Substitutions in a nanobody against a bacterial DUF7660 domain-containing protein

Target sequence: MREPHELLKEVTDEESFLLFVKSLIADREPHEGKVADGADSTDGWASNSISGFLKGAVAWAEDSDFGNCQDPELKENSWKQFAVFLYCGKVYE

Starting nanobody sequence: QLQLVESGGGLVQAGGSMRLSCAASRNIANAIVGWHRQAPGKQRELVAKILPKKTYYADSVKGRFTISRDNTKNTVYLQMNSLKVEDTAVYYCAAFDFPDGDDYWGQGTQVTVSS

Predicted starting complex, target first:
Amino acid sequence: MREPHELLKEVTDEESFLLFVKSLIADREPHEGKVADGADSTDGWASNSISGFLKGAVAWAEDSDFGNCQDPELKENSWKQFAVFLYCGKVYE
Amino acid sequence: QLQLVESGGGLVQAGGSMRLSCAASRNIANAIVGWHRQAPGKQRELVAKILPKKTYYADSVKGRFTISRDNTKNTVYLQMNSLKVEDTAVYYCAAFDFPDGDDYWGQGTQVTVSS
């Protein structure tokens, strides 16, 4: 499975969106159920909980006007916009 | 591809000041750039972040630290004033930018605050 960040670049429609989300699942599954031990947590996931994931996504959306502050054209492709939202659940603090 | 290089760390006395720099290999005017820190044995934590039109600070540094951006130099700064021993950590800069949609991390710079 290609890395989520590479597939994110290619999201334009339903098919590419689902491929991206599947890559995000595959990226998360090896870490499921593990307790982060601070200094050794290098899996790239900002949170180990479902609520933490959703908070990260919401934080990005609120901070960036759902990405409009970073790329004004993002709103013209909702598939990409929601893919970025989900990716921020992984990485955004 | 985006490369980030932190600099400006070192040893400073408590109550002192220090400025960290995060130099980017390309334009980051529309990126969300954050400073994170990790003290020995602790989880890495967000300290401050800057967006095109707003900034955020962790409560522990609010009023003491200031994040700023110089787009002509592709550089983000963290001005740290009134430093405390508790601010001792490795400081990392990280950026989230379009169109790549990825997070990029620097290698870190050590800040040591002595009493």

The site was a mostly helical surface of the target. The nanobody's CDR3 covered a hydrophobic patch formed by target W60, V84 and C88 and reached H5 and K9. CDR1 met target Q70, while CDR2 lay against D63, C69 and the terminal Y92 and E93. All structures and outcomes here are model predictions, not experimental results.

Each mutant was made from the working design, the best so far, and compared with it. Substitutions were carried forward only where stated.

1. The first mutant changed N to V at position 30 in CDR1 and F to L at position 98 in CDR3. N30 had made a backbone hydrogen bond to target Q70, and F98 had rested against target W60, Q70, D71, L74 and V84. The mutant ranked worse. It could not be placed reliably on the target, so the contacts offered no explanation.

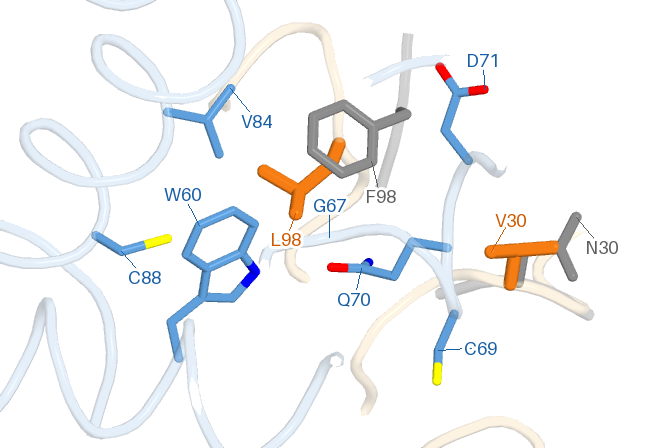
N to V at 30 and F to L at 98, overlaid on the earlier pose, with old side chains gray, new ones orange, and target residues including W60, Q70 and V84 blue. Each close-up shows one of several predicted models, with close polar atoms joined by dashes; the text goes by what most predictions agree on, which may be fewer bonds.

2. In CDR3, F to R at position 98 came with D to N at position 100. F98 had covered the hydrophobic patch, and D100 had touched target K9. Predicted affinity fell. R98 only grazed target Q70, and N100 brushed H5, L8 and K9. Binder P99 gained contact with target Q70 and V84, but binder F96 lost V84. A charged side chain probably suited the patch poorly, though neither substitution was isolated.

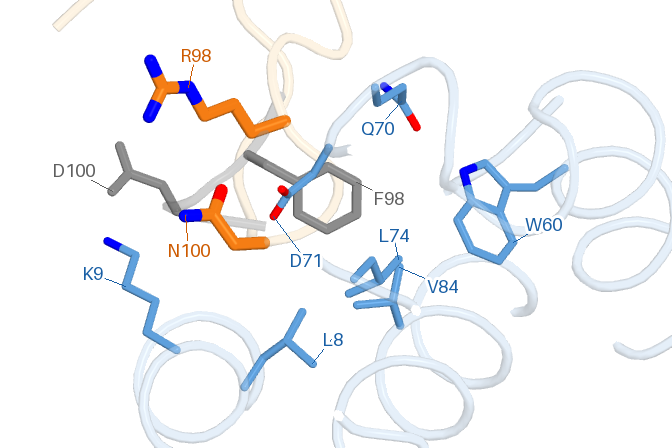
F to R at 98 and D to N at 100, near target K9, W60, Q70 and V84.

3. The substitution was G to T at position 101, where the CDR3 glycine had made only faint contact with target L8 and Y87. This mutant was inferior by the score. T101 leaned on both residues and formed a backbone hydrogen bond to Y87, but binder N30 lost target Q70 and binder F96 lost target V84. The local gain apparently cost contacts elsewhere.

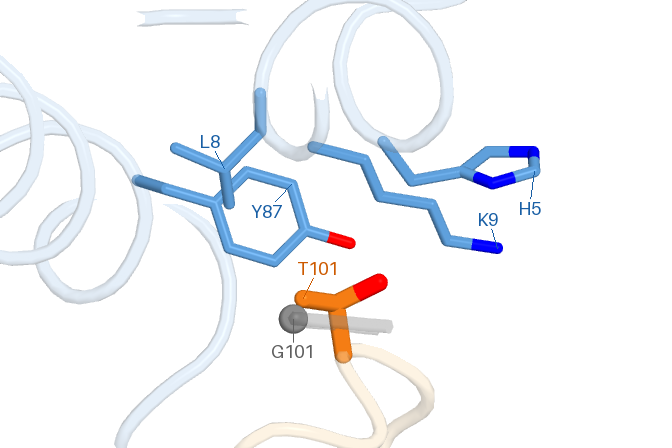
G to T at 101, among target H5, L8, K9 and Y87.

4. This mutant combined L to F at position 51 in CDR2 with D to W at position 103 in CDR3. L51 had touched target D63, and D103 target V91. It was predicted to bind worse. W103 kept V91, but F51 merely skimmed target Y92, and the nanobody shifted, losing contacts with target K9, V84 and E93. One or both aromatic rings may have been too bulky.

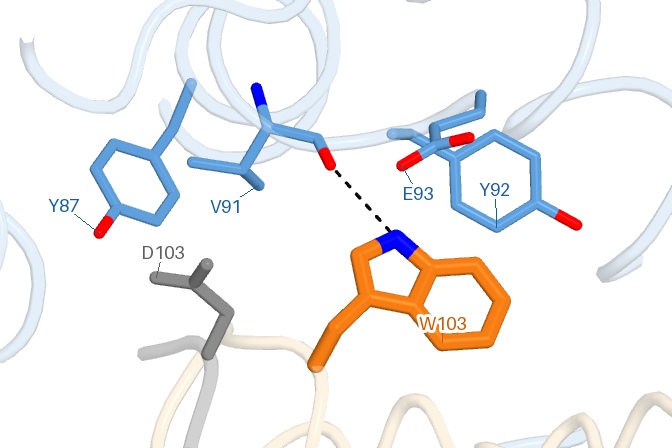
D to W at 103, beside target Y87, V91, Y92 and E93.

5. Next came D to S at position 100, replacing the aspartate that lay against target K9. The substitution was expected to hurt. No dependable binding geometry emerged, although losing a negative charge beside a lysine was a plausible cause.

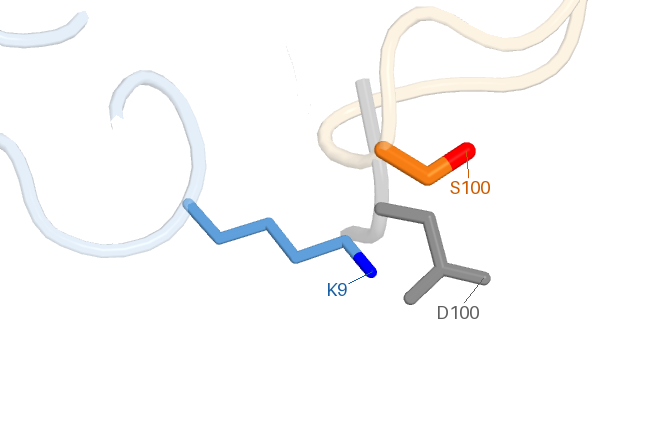
D to S at 100, next to target K9.

6. K to I at position 49 in CDR2 was paired with G to I at position 101. K49 had formed a salt bridge with target D63 and hydrogen bonds to Y92 and the E93 backbone, while G101 had brushed target L8 and Y87. Predicted affinity fell sharply, and the nanobody's placement became uncertain. Isoleucine cannot make the lysine's polar bonds, but crowding at 101 could also have contributed.

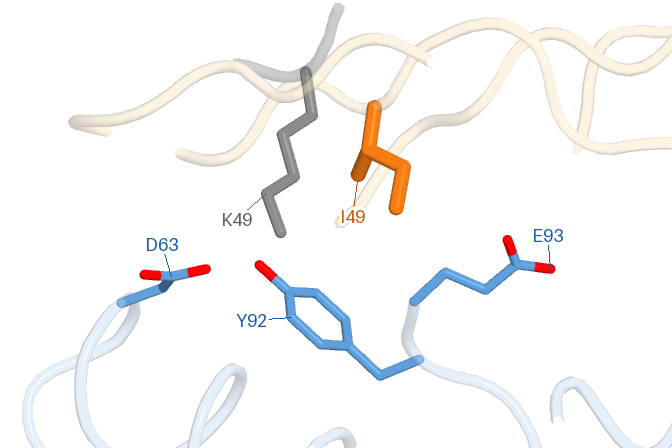
K to I at 49, near target D63, Y92 and E93.

7. F to N at position 98 replaced the ring that contacted target W60, Q70, D71, L74 and V84. The mutant ranked worse. N98 kept just a light touch on Q70. Binder P99 again picked up target Q70 and V84, while binder N30 lost its hold on Q70. Like arginine, asparagine was probably too polar for this patch.

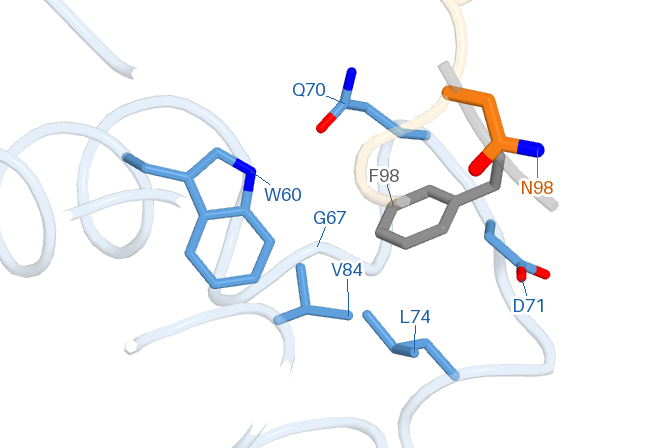
F to N at 98, with target W60, Q70, D71, L74 and V84.

8. I to L at position 32 in CDR1 accompanied F to L at position 98. I32 had touched target Q70 and Y92, and F98 the hydrophobic patch. The mutant was predicted to bind better and became the working design. L32 kept target Y92, and L98 kept Q70, D71 and V84. The salt bridge to target D63 passed from binder K49 to K54, and binder L46 and L51 gained target E93 and Q70, respectively. Leucine may have preserved the nonpolar contact while letting the interface resettle. It had also appeared at 98 in mutant 1, so the gain could be credited only to the pair.

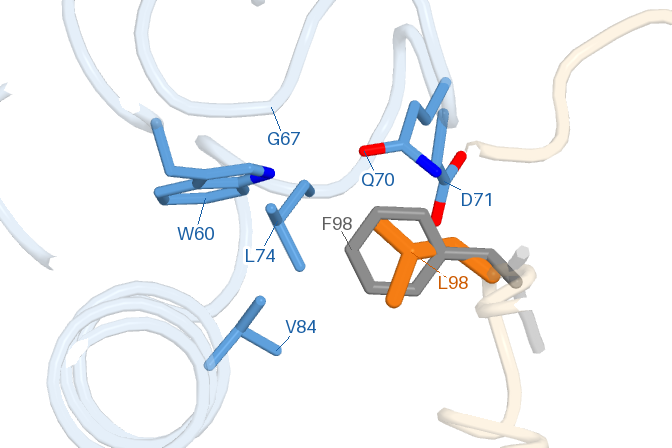
F to L at 98, with target W60, Q70, D71, L74 and V84.

9. D to N at position 102 altered a CDR3 aspartate that now formed a salt bridge with target K9. Predicted affinity fell. N102 rested against target H5 with no salt bridge, and binder D100 also lost K9. Because the two side chains are similar in size, the missing charge was the likely reason.

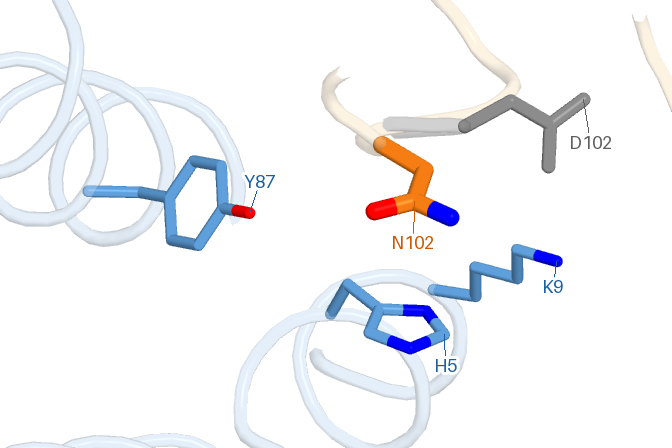
D to N at 102, near target H5, K9 and Y87.

10. G to T at position 101 was tried in the current background, where the glycine lightly touched target H5 and L8. The mutant was superior by the score, and the substitution was kept. T101 hydrogen-bonded to the target's H5 backbone and nestled against L8 and K9, while binder D102 gained a hydrogen bond to H5. A few contacts were lost, including the backbone bond from binder N30 to target Q70. In mutant 3 the threonine had bonded to target Y87 instead, so its value probably depended on how the rest of the loop sat.

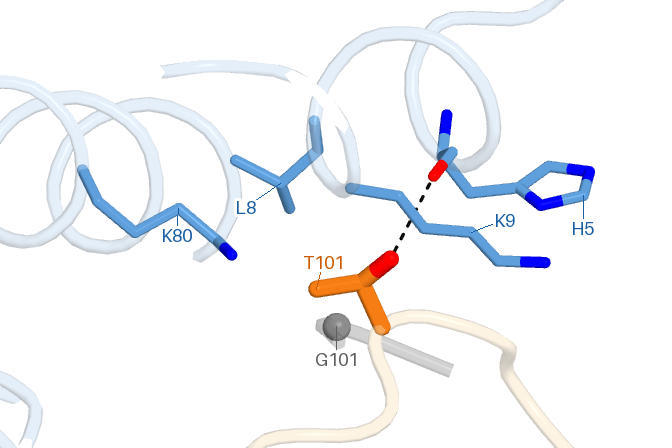
G to T at 101, among target H5, L8, K9 and K80.

11. This mutant carried L to G at position 98 and D to P at position 102. L98 had touched target Q70 and V84, and D102 had bonded to target H5 and K9. It ranked far worse. G98 hardly reached Q70, P102 simply leaned on H5, and the nanobody shifted. Removing a nonpolar side chain and a charge together probably loosened CDR3, and either new residue could have changed its backbone shape.

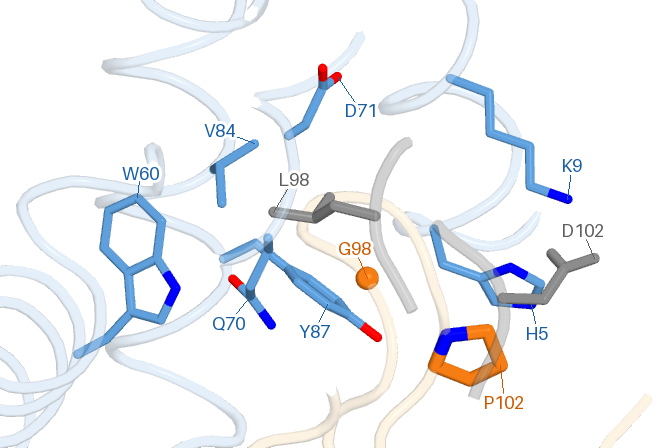
L to G at 98 and D to P at 102, with target H5, K9, Q70 and V84.

12. N to V at position 30 was made alone, at a residue lying against target Q70. The mutant was predicted to bind worse. V30 kept that contact and even added a backbone hydrogen bond to Q70, so the contacts did not explain the result.

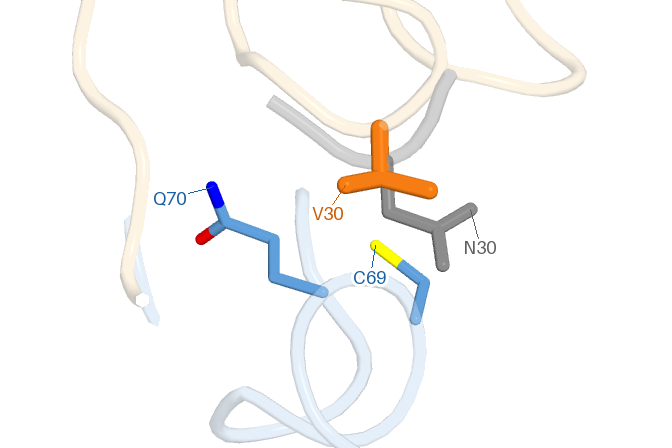
N to V at 30, beside target C69 and Q70.

13. P to L at position 52 replaced the CDR2 proline resting on target C69. Predicted affinity fell steeply. L52 met target D63 and S64 instead, while binder K54 lost its salt bridge to D63 and binder K49 its hydrogen bond to target Y92. The rigid proline may have held the loop in a shape that positioned both lysines.

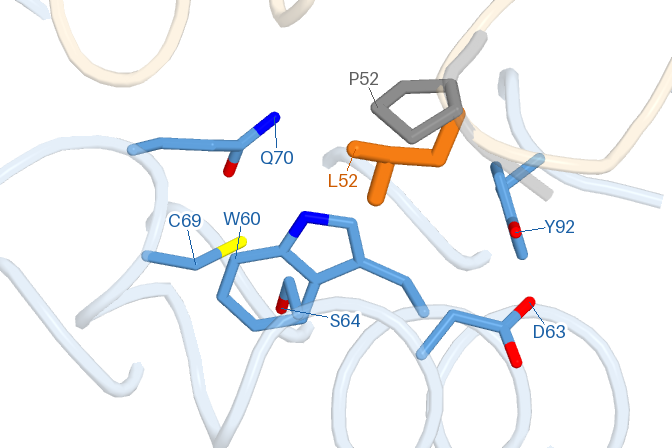
P to L at 52, with the old binder overlaid on the new pose, near target D63, S64, C69 and Y92.

14. N to H at position 30 put a ring in place of the amide that touched target Q70. The mutant was far inferior by the score. Its position on the target was unresolved, so a poor fit for the larger side chain remained only a guess.

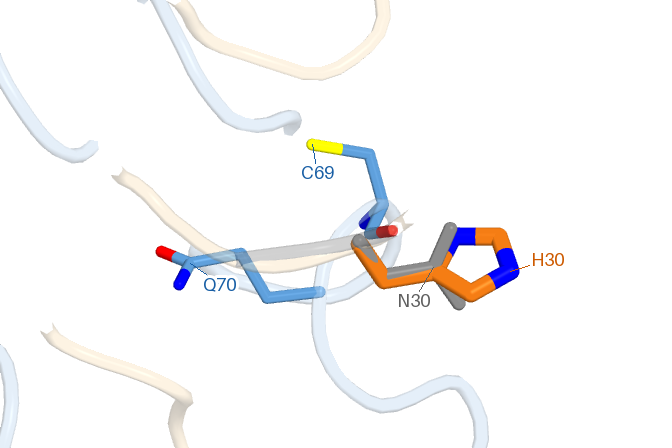
N to H at 30, overlaid on the earlier pose, beside target C69 and Q70.

15. Y to N at position 56 changed a CDR2 residue with no consistent target contact. Predicted affinity rose, and this mutant became the working design. N56 made no lasting contact either, leaving the gain unexplained by the interface. An indirect effect on CDR2 shape was possible.

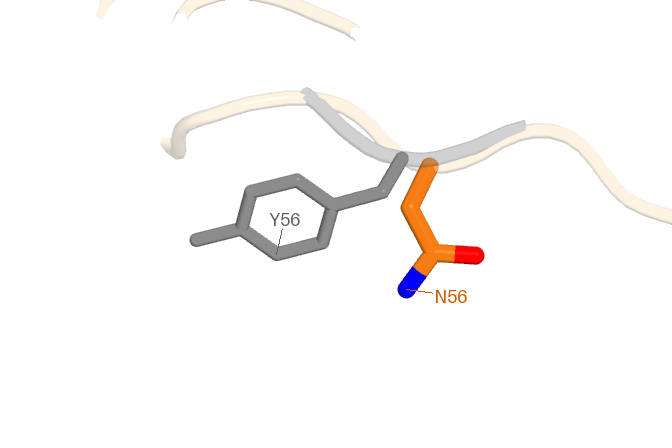
Y to N at 56, with no target residue close enough to draw.

16. N to I at position 30 exchanged the asparagine against target Q70 for a branched, nonpolar residue. The substitution was expected to hurt badly. I30 only brushed target Y92, and the nanobody shifted, with CDR3 losing contacts to target K9, D71 and Y87. Together with valine and histidine, this suggested a preference for asparagine's small polar side chain or the backbone shapes it permits.

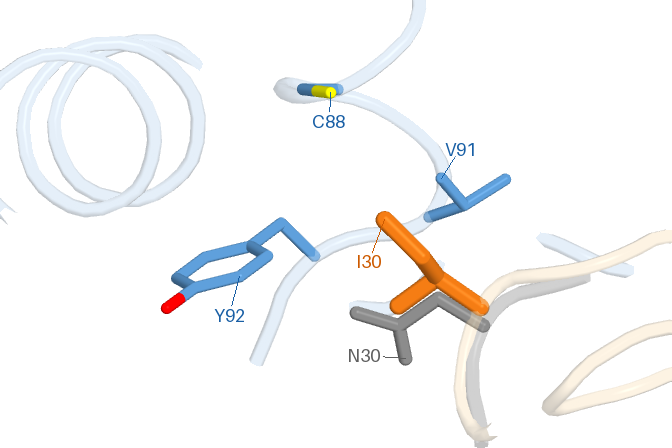
N to I at 30, with the old binder overlaid on the new pose, near target C88, V91 and Y92.

17. K to M at position 49 was combined with P to D at position 99 in CDR3. K49 had hydrogen-bonded to target Y92 and the E93 backbone, and P99 had touched target D71. The mutant ranked far worse. The nanobody adopted a different pose, with M49 just reaching target G44 and D99 grazing Q70 and D71. Loss of the lysine's bonds, repulsion between the aspartates, or both could have been responsible.

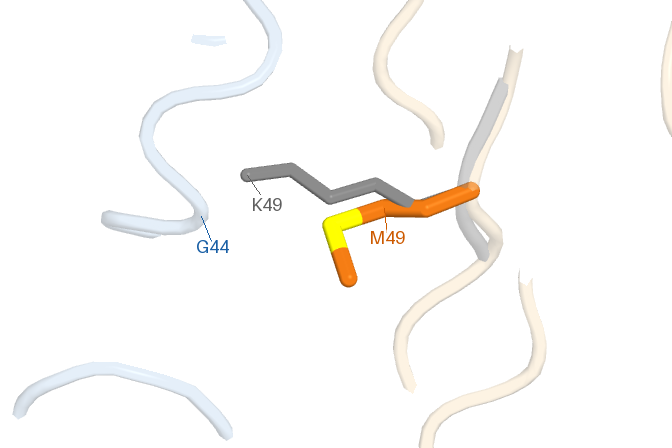
K to M at 49, with the old binder overlaid on the new pose, near target G44.

18. F to Y at position 96 added a hydroxyl to a CDR3 residue that lay against target V84 and Y87 and made a backbone hydrogen bond to Q70. The mutant was predicted to bind far worse. Y96 retained only Y87, and binder P99 and T101 lost interactions with target D71 and the K9 backbone, respectively. The snug, nonpolar site probably had neither room nor a partner for the hydroxyl.

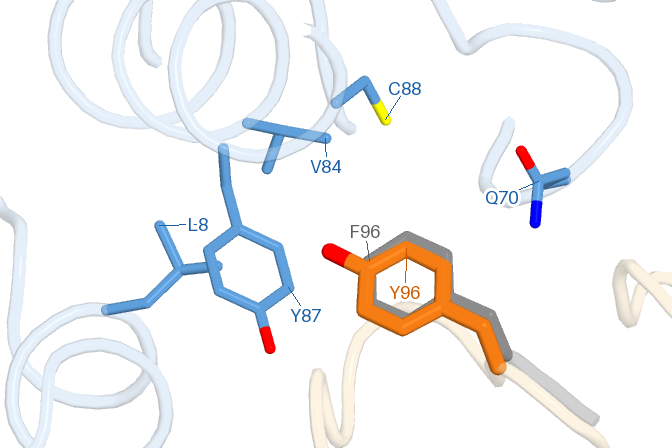
F to Y at 96, among target L8, Q70, V84, Y87 and C88.

The best design was mutant 15, which ranked far better than the start and had a confidently predicted interface. It carried I to L at position 32, Y to N at position 56, F to L at position 98 and G to T at position 101.

Final nanobody sequence: QLQLVESGGGLVQAGGSMRLSCAASRNIANALVGWHRQAPGKQRELVAKILPKKTNYADSVKGRFTISRDNTKNTVYLQMNSLKVEDTAVYYCAAFDLPDTDDYWGQGTQVTVSS

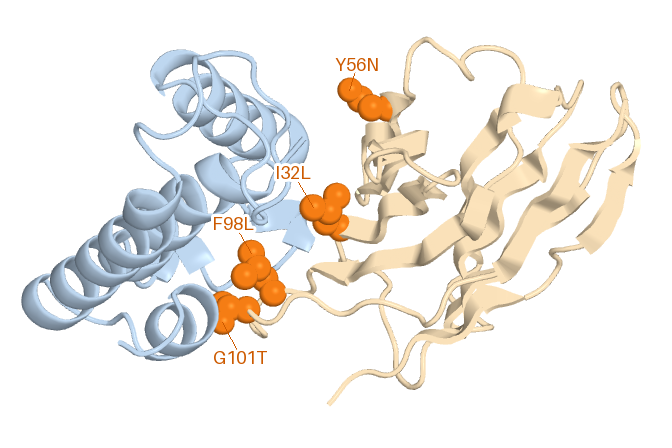
The whole final complex, with the target pale blue, the nanobody pale orange, and side chains that differ from the start as orange spheres.

For this target, the predictions favored a nonpolar center flanked by polar bonds. In the center, binder F96 and L98 covered target V84 and engaged Q70, with L98 favored in company with L32 against target Y92. On one flank, the target helix bearing H5, L8 and K9 suited a negative charge at binder 102, aspartate at 100 and, once both leucines were present, threonine at 101. On the other, binder K49 donated hydrogen bonds to target Y92 and E93, L51 and K54 met target D63, and P52 rested on target C69. Asparagine was preferred at binder 30, beside target Q70, and for unclear reasons at 56.

The predictions disfavored a hydroxyl on the ring at 96, polar residues at 98, removal of the charge at 100 or 102, and every replacement tried for N30 or P52. Nonpolar residues at 49, glycine at 98, aspartate at 99 and large aromatics at 51 and 103 also looked best avoided, although that evidence came only from paired substitutions.